The target is alkylated DNA repair dioxygenase AlkB.

Target sequence: MTERFVSRHDEPLTSNDLEICQRALDGILARLKVGKDTEEAQRAAAIIIELYRQGVHQDKQLVELAAVARGVGNPD

Starting antibody Fv, numbered sequentially along each chain (H: heavy, L: light; target residues have no prefix): VH: QVHLVQSGAEVKKPGASVKVSCKASGYTFTDHIMHWVRQAPGQRLEWMGWILPILGLTRYSQKFQDRVTITRDTSASTAYMELSSLRSEDTAVYYCALTIVSSTGSRLEIWGQGTMVTVSS VL: DIVMTQSPDSLAVSLGERATINCKSSQNLYYSNRGKNALAWYQQKPGQPPKLLFYWASTRASGVPDRFSGSGSGTDFTLTISSLQAEDVAVYYCHQSNQNPETFGGGTKVEIK

Modelled complex:
Amino acid sequence: MTERFVSRHDEPLTSNDLEICQRALDGILARLKVGKDTEEAQRAAAIIIELYRQGVHQDKQLVELAAVARGVGNPD
Amino acid sequence: QVHLVQSGAEVKKPGASVKVSCKASGYTFTDHIMHWVRQAPGQRLEWMGWILPILGLTRYSQKFQDRVTITRDTSASTAYMELSSLRSEDTAVYYCALTIVSSTGSRLEIWGQGTMVTVSS
Amino acid sequence: DIVMTQSPDSLAVSLGERATINCKSSQNLYYSNRGKNALAWYQQKPGQPPKLLFYWASTRASGVPDRFSGSGSGTDFTLTISSLQAEDVAVYYCHQSNQNPETFGGGTKVEIK
């Protein structure tokens, strides 16, 4: 079954929504070798949450888009 | 292996506040959403809210949102629930609990032992 | 808020017989981002915290005996104990996580007849 993203931006995030975000965070932190108790991890989490609110609900796609967003926004 | 250990029982007067702690061990504290749920004597379980510890992001039941504050201290692997303006109806056992974990190899759903809060004159 | 209604309120069943507990939600619990129903079952014995039995309606939690089964979808859900044992005497609660606030059913007390 192939579906486009289901928009839920008018509804508060549920704990199930946050589980998807947490899995994506775990994936990007492992790829980038970033520790979970770092400011970098907090920024990645915020990016993933925002992508989720905008309709990106697949954890693999969240990882890929967050990696792109992080790289563009941080020249340091 | 995974443990949630809550602070001890409390007796409070109406109008006071209570702060219950929930110390987590056996997992990385920021990996899971933590819920707070209470149960008055002989009554059903009642959800109060959750916290996403990595960001401190919270959501509260509308019933409690003016009186409840959920916080965490990631360095201590501890979450806190504070309920203010206590009434006799707030007499209950308060639990912390982890949400359902759907990550690889984990199906843990862990509850703290409960903290009895008694509100009486 | 999603109202969770359990039936019956109490249930007396002979040892070895089937116990059936129903839970009805006021709104559909289908969570499209996982393709599953956001419903869980808990067992609670006196003086103890709740113990998770099932999540996603029918997924068995670790350590839950085979005599327990969870089923249903949408708004109608069932917890079944195929052959009641003495240790199954408890109150059982359904729980939805599909909408904030998360809500619980009123409970079903299961006793030995």
């Amino acid at each position: 079954m192939t579906e486009r993203f289901v928009s839920r931006h008018d509804e508060p995030l549920t704990s199930n929504d946050l589980e998807i975000c947490q899995r994506a965070l775990d994936g990007i932190l492992a790829r980038l070798k970033v520790g979970k108790d770092t400011e970098e991890a907090q920024r990645a989490a915020a990016i993933i949450i925002e992508l989720y609110r905008q309709g990106v609900h697949q954890d693999k796609q969240l990882v890929e888009l967050a990696a792109v967003a992080r790289g563009v926004g941080n020249p340091d | 292996q995974v443990h949630l250990v809550q602070s001890g029982a409390e007796v409070k007067k109406p109008g006071a506040s209570v702060k219950v702690s929930c110390k987590a061990s056996g997992y990385t504290f920021t990996d899971h959403i933590m819920h707070w749920v209470r149960q008055a004597p002989g009554q059903r379980l009642e959800w109060m809210g959750w916290i996403l510890p990595i960001l401190g992001l919270t959501r509260y039941s509308q019933k409690f949102q003016d009186r409840v504050t959920i916080t965490r201290d990631t360095s201590a692997s501890t979450a806190y629930m504070e309920l203010s303006s206590l009434r006799s109806e707030d007499t209950a056992v308060y639990y912390c609990a982890l949400t359902i974990v759907s990550s690889t190899g984990s199906r843990l759903e862990i509850w703290g032992q409960g903290t009895m809060v008694t509100v009486s004159s | 808020d999603i109202v969770m209604t359990q039936s019956p309120d109490s249930l007396a069943v002979s040892l070895g017989e089937r116990a059936t507990i129903n839970c009805k939600s006021s709104q559909n619990l289908y969570y499209s981002n996982r393709g599953k129903n956001a419903l869980a079952w808990y067992q609670q014995k006196p003086g103890q915290p709740p113990k998770l039995l099932f999540y996603w309606a029918s997924t068995r939690a670790s350590g839950v005996p085979d005599r327990f089964s969870g089923s249903g979808s949408g708004t109608d859900f069932t917890l079944t104990i195929s052959s009641l044992q003495a240790e199954d005497v408890a109150v059982y609660y359904c729980h939805q996580s599909n909408q904030n606030p998360e809500t619980f059913g009123g409970g079903t007390k299961v006793e030995i007849k």

All structures and binding effects described here come from computation, not measurement.

## Variant 1: H:L55 and L:E102

Against AlkB, H:L55->F/L:E102->M makes for a far worse predicted binder than the starting design, which remains the incumbent. H:L55 rests against helical Q42 and A45, while L:E102 hydrogen-bonds to S15. Phenylalanine may crowd the helix, and methionine is a poor hydrogen-bond partner, but the variant cannot be placed reliably on the target and neither change can be blamed alone.

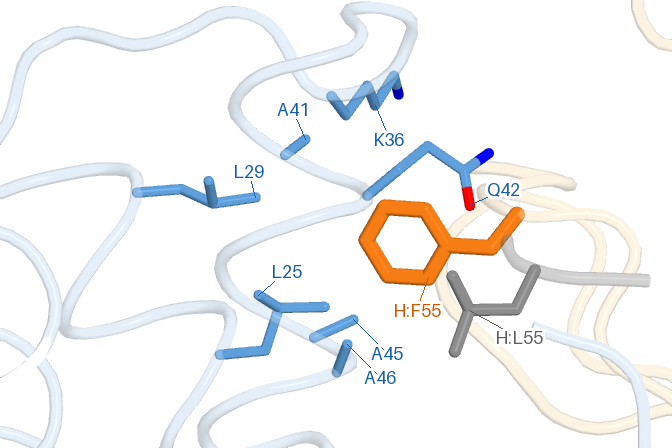
H:L55->F near Q42, A45 and A46, with the old side chain gray, the new one orange and target residues blue. The close-ups each come from a single predicted structure, whose polar contacts are dashed; only those that persist from model to model count as bonds in the text.

## Variant 2: L:S32

The L:S32->Y variant is predicted to bind worse than the incumbent. The serine has no consistent target contact, and the tyrosine version finds no dependable binding position, so contacts do not explain the loss. A large ring might disturb its loop neighbors L:Y31 and L:N33, which both touch AlkB.

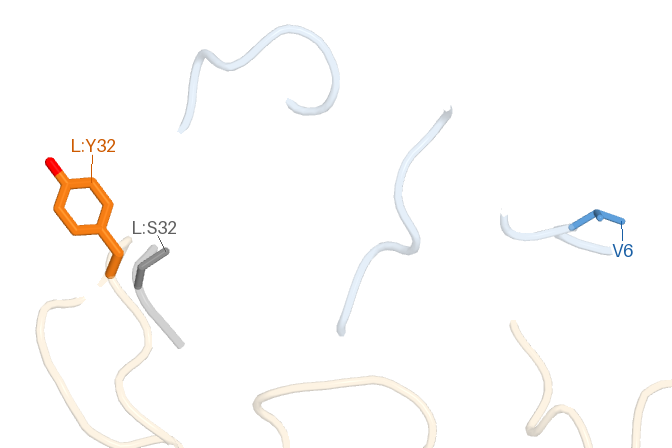
L:S32->Y, shown with target residue V6.

## Variant 3: L:N33 and L:R34

For L:N33->R/L:R34->N, the computed effect on binding is favorable. L:R33 keeps the asparagine's hydrogen bonds to Y52 and H57 and also lies against I20, a contact previously made by L:R34. The new L:N34 has no regular partner.

Moving the arginine plausibly preserves the I20 contact while relieving repulsion between L:R34 and the target's R23. H:T28 also gains contact with K36. Both changes carry forward.

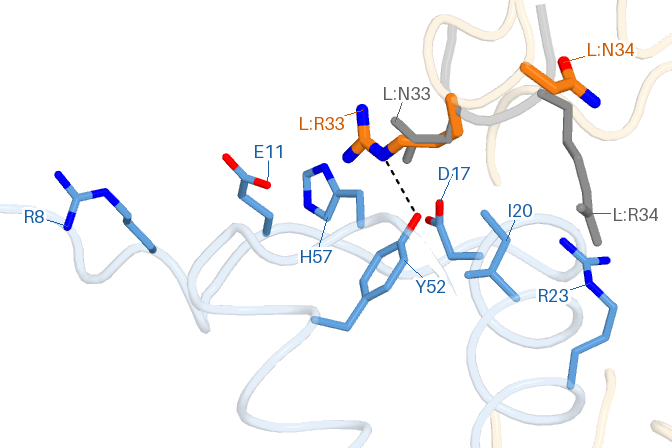
L:N33->R/L:R34->N beside I20, R23, Y52 and H57.

## Variant 4: H:L57 and L:N34

H:L57->M/L:N34->H makes for a far worse binder in the prediction and is dropped. H:L57 only grazes R53, and methionine merely adds glancing contacts with L13, L18 and I49. L:H34, like the asparagine, stays disengaged. Elsewhere, L:R33 gains a salt bridge to D17, but L:Y31 loses its hydrogen bond to the N16 backbone. These shifts do not clearly explain so large a decline.

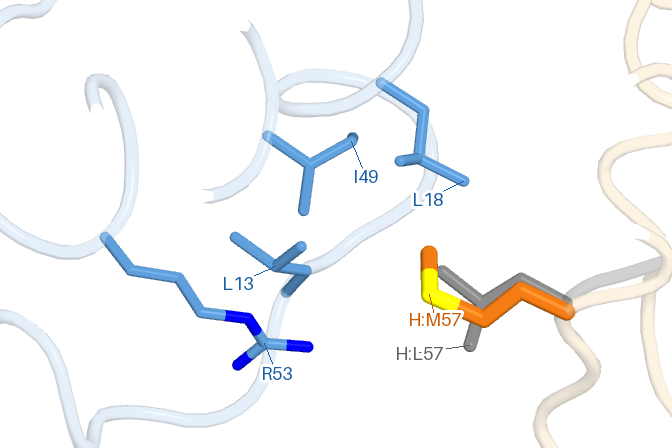
H:L57->M among L13, L18, I49 and R53.

## Variant 5: L:E102

The L:E102->Q variant is modelled as a far worse binder than the incumbent. Glutamine is about the size of glutamate but uncharged, and it fails to keep the hydrogen bond to S15. The H:I54 contact with Q42 and the L:Y31 bond to the N16 backbone also disappear. A reasonable inference is that S15 prefers a carboxylate, the stronger acceptor, and that this pairing helps seat both chains.

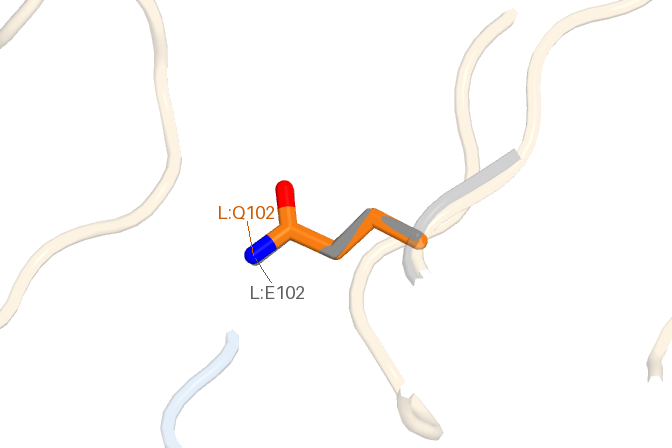
L:E102->Q with the old binder laid onto the new pose and no target residue near enough to draw.

## Variant 6: L:Y31 and L:R33

The predicted effect of L:Y31->N/L:R33->Q is strongly unfavorable, so the incumbent stands. L:Y31 lies against N16 and I20 and hydrogen-bonds to the N16 and D17 backbones and the D17 and Y52 side chains. L:R33 engages I20, Y52 and H57. The smaller amides probably lack the reach and surface to replace both residues, though no trustworthy complex emerges to show this.

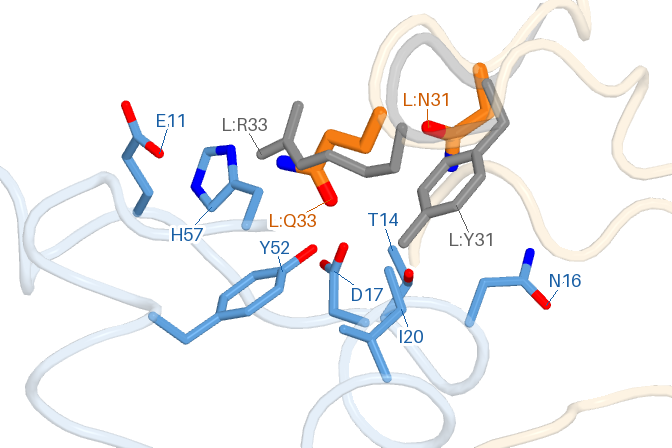
L:Y31->N/L:R33->Q laid onto the earlier design's pose, near N16, D17, I20, Y52 and H57.

## Variant 7: H:D31 and H:R107

Against the target, H:D31->V/H:R107->H makes for a worse predicted binder and is not kept. H:D31 forms a salt bridge with K36, despite sitting near the like-charged D26. H:R107 bridges to E19 and hydrogen-bonds to N16. In the variant, the antibody sits differently, with the valine against L65 and the histidine disengaged. With two changes and a new orientation, no single lost contact can be held responsible.

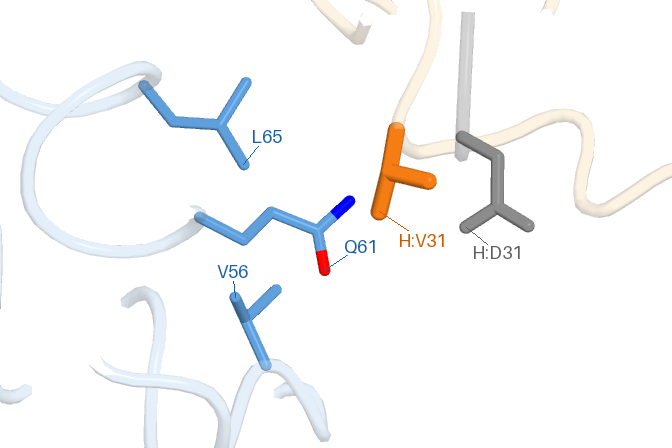
H:D31->V near V56, Q61 and L65, with the old binder laid onto the new pose.

## Variant 8: H:I33

The H:I33->V variant is expected to bind far worse than the incumbent. Isoleucine touches L18 and E19, whereas valine, one carbon smaller, reaches only L18.

The effects spread: H:L52 loses L18, H:I54 loses L25, a backbone hydrogen bond to Q22 passes from H:T30 to H:D31, and L:R33 gains a salt bridge to D17. The extra carbon seems to support the fit of neighboring loops as well as its own contact.

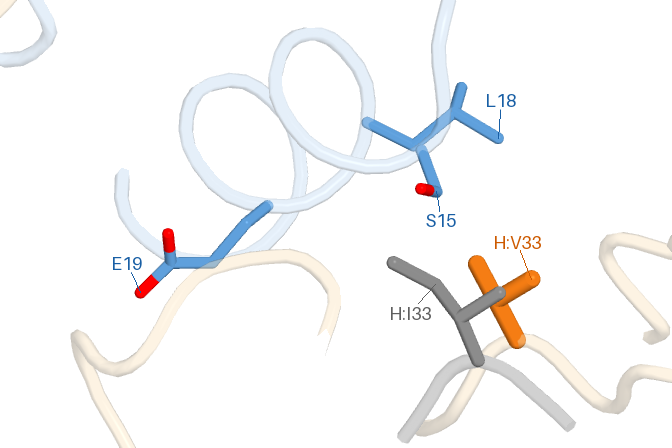
H:I33->V beside S15, L18 and E19.

## Variant 9: H:T99

For H:T99->D, the computed effect is strongly unfavorable, and the threonine stays. It lies against E19, so an aspartate here would put one negative charge beside another. Repulsion is a likely explanation, although the variant's placement is too uncertain to confirm it.

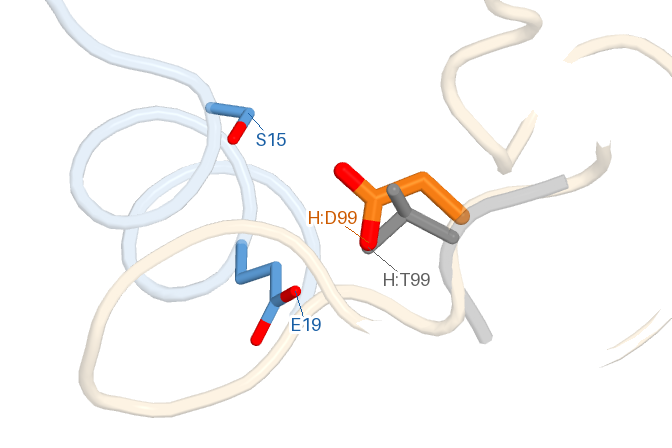
H:T99->D laid onto the earlier design's pose, near S15 and E19.

## Variant 10: L:E102

L:E102->P makes for a far worse modelled binder and is discarded. Proline's side chain cannot hydrogen-bond to S15, and its ring restricts the backbone, which could reshape CDR-L3. No reliable complex is available to inspect, but the result agrees with the glutamine variant in pointing to the carboxylate.

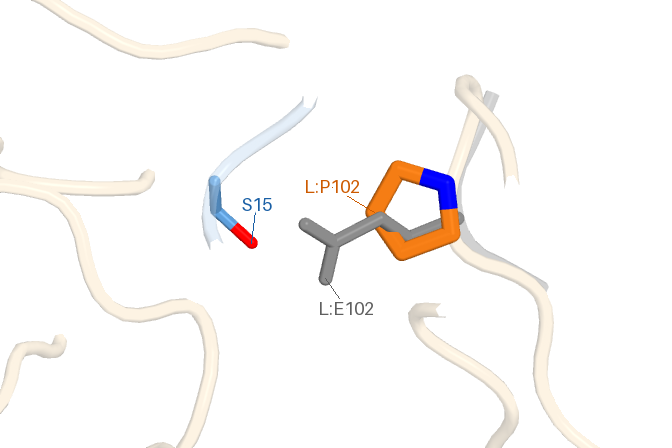
L:E102->P laid onto the earlier design's pose, beside S15.

## Variant 11: L:N100

The L:N100->M variant is predicted to bind about as well as the incumbent. Asparagine hydrogen-bonds to the backbone of L13, in a target loop, while methionine instead leans against neighboring T14. The new packing appears to offset the lost polar bond, suggesting some freedom at this position. With no clear gain, L:N100 is retained.

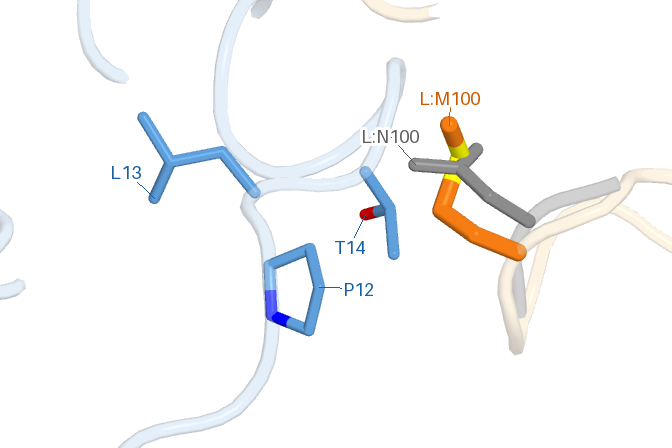
L:N100->M alongside P12, L13 and T14.

## Variant 12: L:E102

The expected effect of L:E102->S on binding is strongly unfavorable, and the glutamate stays. The variant yields no convincing bound arrangement. Serine can form hydrogen bonds, but it is neutral and probably too short to reach S15 as glutamate does. Polarity alone appears insufficient here.

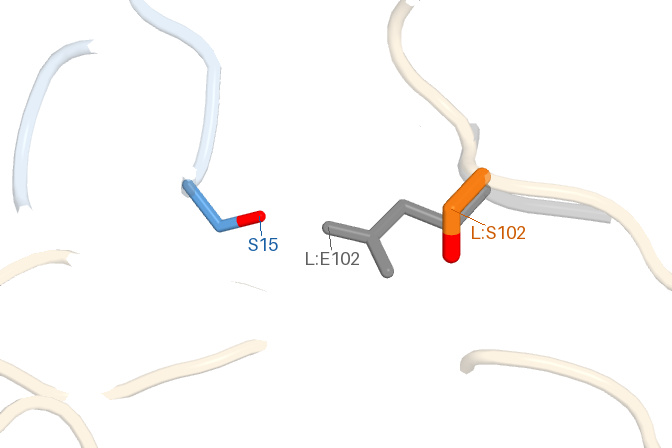
L:E102->S laid onto the earlier design's pose, beside S15.

## Variant 13: H:I100 and H:R107

Against AlkB, H:I100->V/H:R107->T makes for a better predicted binder, and both changes carry forward. Neither new residue holds a target contact, so the faint touch of H:I100 on E19 and the bonds from H:R107 to N16 and E19 are gone. H:T30 and H:V101 also lose contacts with Q22.

In exchange, H:S102 settles against E19 and R23 and hydrogen-bonds to R23 through its backbone. The benefit may therefore come from a repositioned CDR-H3. A salt bridge can be expendable when the surrounding loop finds another fit.

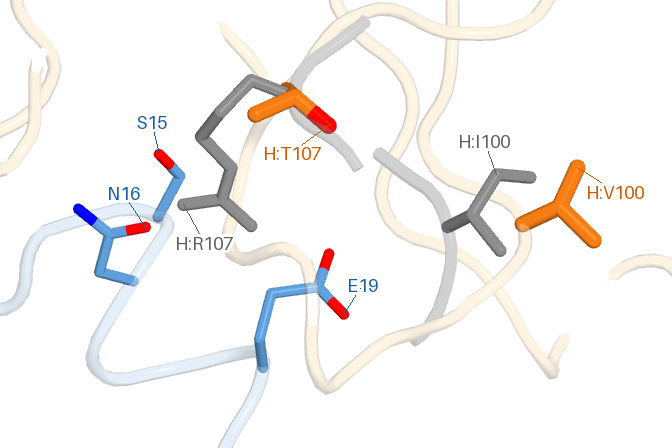
H:I100->V/H:R107->T near S15, N16 and E19.

## Variant 14: H:S102

The H:S102->R variant is computed to bind better than the incumbent and replaces it. Where serine touches E19 and R23, arginine stretches along Q22 and R23 and forms salt bridges with E19 and D26. These acids lie two turns apart on the same helical face, which likely suits a long, positive side chain. H:L52 also gains contact with Q22, while the backbone bond to R23 and the L:Y31 bond to Y52 are lost.

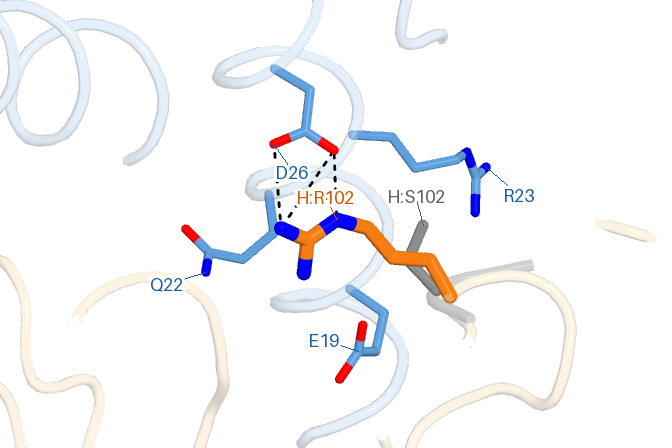
H:S102->R with E19, Q22, R23 and D26.

## Variant 15: H:W50 and H:R59

For H:W50->V/H:R59->W, the predicted effect is favorable, and both changes join the incumbent. Beforehand, H:W50 covers S15 and L18, while H:R59 only skims P12 and L13. Afterward, H:V50 just brushes L18, and H:W59 lies against both L13 and L18. H:I33 picks up S15, and H:L52 lets go of L18.

In effect, the tryptophan moves to where its broad ring can cover two leucines. That hydrophobic match may explain the gain, but the two contributions are not separated here.

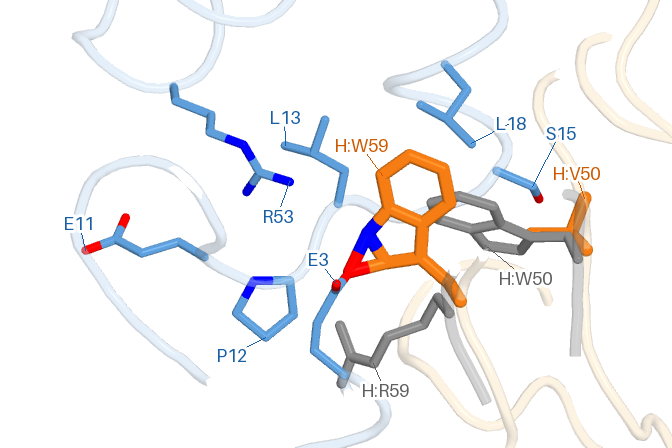
H:W50->V/H:R59->W around P12, L13, S15 and L18.

## Variant 16: H:V50 and L:E102

H:V50->I/L:E102->D makes for a worse binder in the computation and is set aside. Isoleucine fits against S15 and L18 more fully than valine, and aspartate keeps the S15 hydrogen bond, yet H:S106 loses contact with E19. Extra bulk or the shorter acid might shift the fit around S15, but the contacts leave the cause unclear.

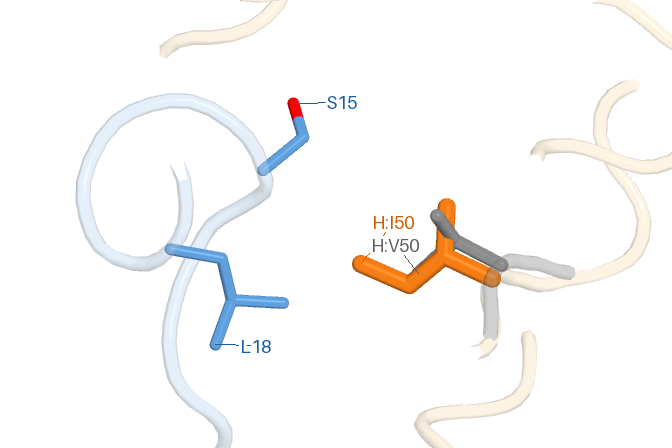
H:V50->I beside S15 and L18.

## Variant 17: H:W59 and H:S106

The H:W59->R/H:S106->N variant is predicted to bind worse than the incumbent. Arginine trades the tryptophan's cover of L13 and L18 for a hydrogen bond to the L13 backbone. H:S106 nestles among S15, N16 and E19, bonding to S15 and, through its backbone, to N16, whereas asparagine merely rests against N16. H:D31 and H:L52 also lose contacts with Q22, and H:I54 with A41. Either change could account for the decline.

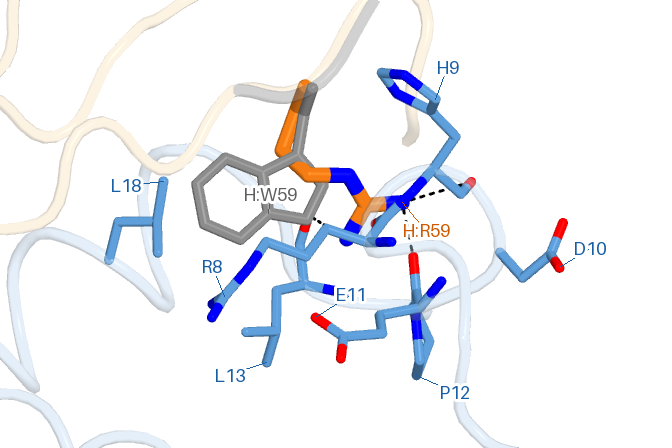
H:W59->R near P12, L13 and L18.

## Variant 18: H:S106 and L:P101

The modelled effect of H:S106->F/L:P101->K is strongly unfavorable, and neither change is kept. Phenylalanine lacks the hydroxyl that bonds to S15 and is probably too bulky for the serine's niche. L:P101 has no lasting target contact, but may shape the loop that presents L:E102. Without a credible bound structure, both explanations remain tentative.

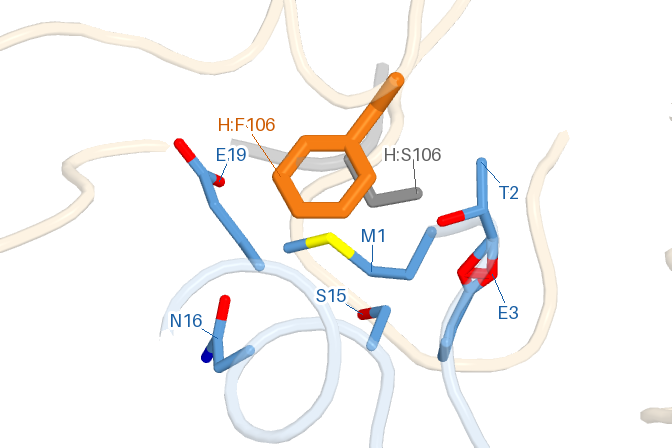
H:S106->F with S15, N16 and E19.

## The resulting design

The best design overall is variant 15, predicted to bind far better than the start. It carries L:N33->R/L:R34->N, H:I100->V/H:R107->T, H:S102->R and H:W50->V/H:R59->W.

Final sequence: VH: QVHLVQSGAEVKKPGASVKVSCKASGYTFTDHIMHWVRQAPGQRLEWMGVILPILGLTWYSQKFQDRVTITRDTSASTAYMELSSLRSEDTAVYYCALTVVRSTGSTLEIWGQGTMVTVSS VL: DIVMTQSPDSLAVSLGERATINCKSSQNLYYSRNGKNALAWYQQKPGQPPKLLFYWASTRASGVPDRFSGSGSGTDFTLTISSLQAEDVAVYYCHQSNQNPETFGGGTKVEIK

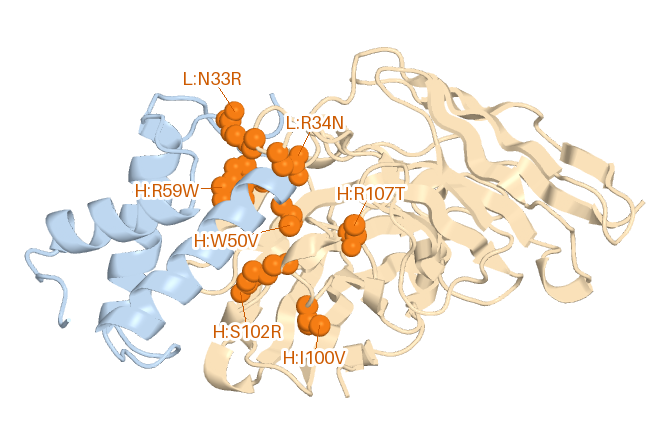
The whole final complex, with the target pale blue, the binder pale orange and side chains that differ from the start as orange spheres.

## What the predictions favor

The interface centers on the target helix running from S15 to D26. At its beginning, the predictions favor precisely placed polar groups: glutamate at L:102 and a small serine at H:106 for S15, and tyrosine at L:31 for N16 and D17. L:W56 and L:S97 also hold N16. Farther along, they favor arginine at H:102 to span E19 and D26, and arginine at L:33 rather than L:34, where it reaches I20, Y52 and H57 and avoids R23.

The nonpolar surfaces are best matched by isoleucine at H:33 against L18, and by tryptophan at H:59, paired with valine at H:50, over L13 and L18. H:L52, H:I54 and H:L55 cover the helical stretch from A41 to I49, while H:D31 supplies a salt bridge to K36. L:100 tolerates either asparagine or methionine.

The predictions argue against removing the L:102 carboxylate, shortening H:I33, placing an acid at H:99 beside E19, or putting tyrosine at L:32. Less certainly, because the evidence comes from paired changes, they also discourage shrinking L:Y31 and enlarging H:L55 or H:S106.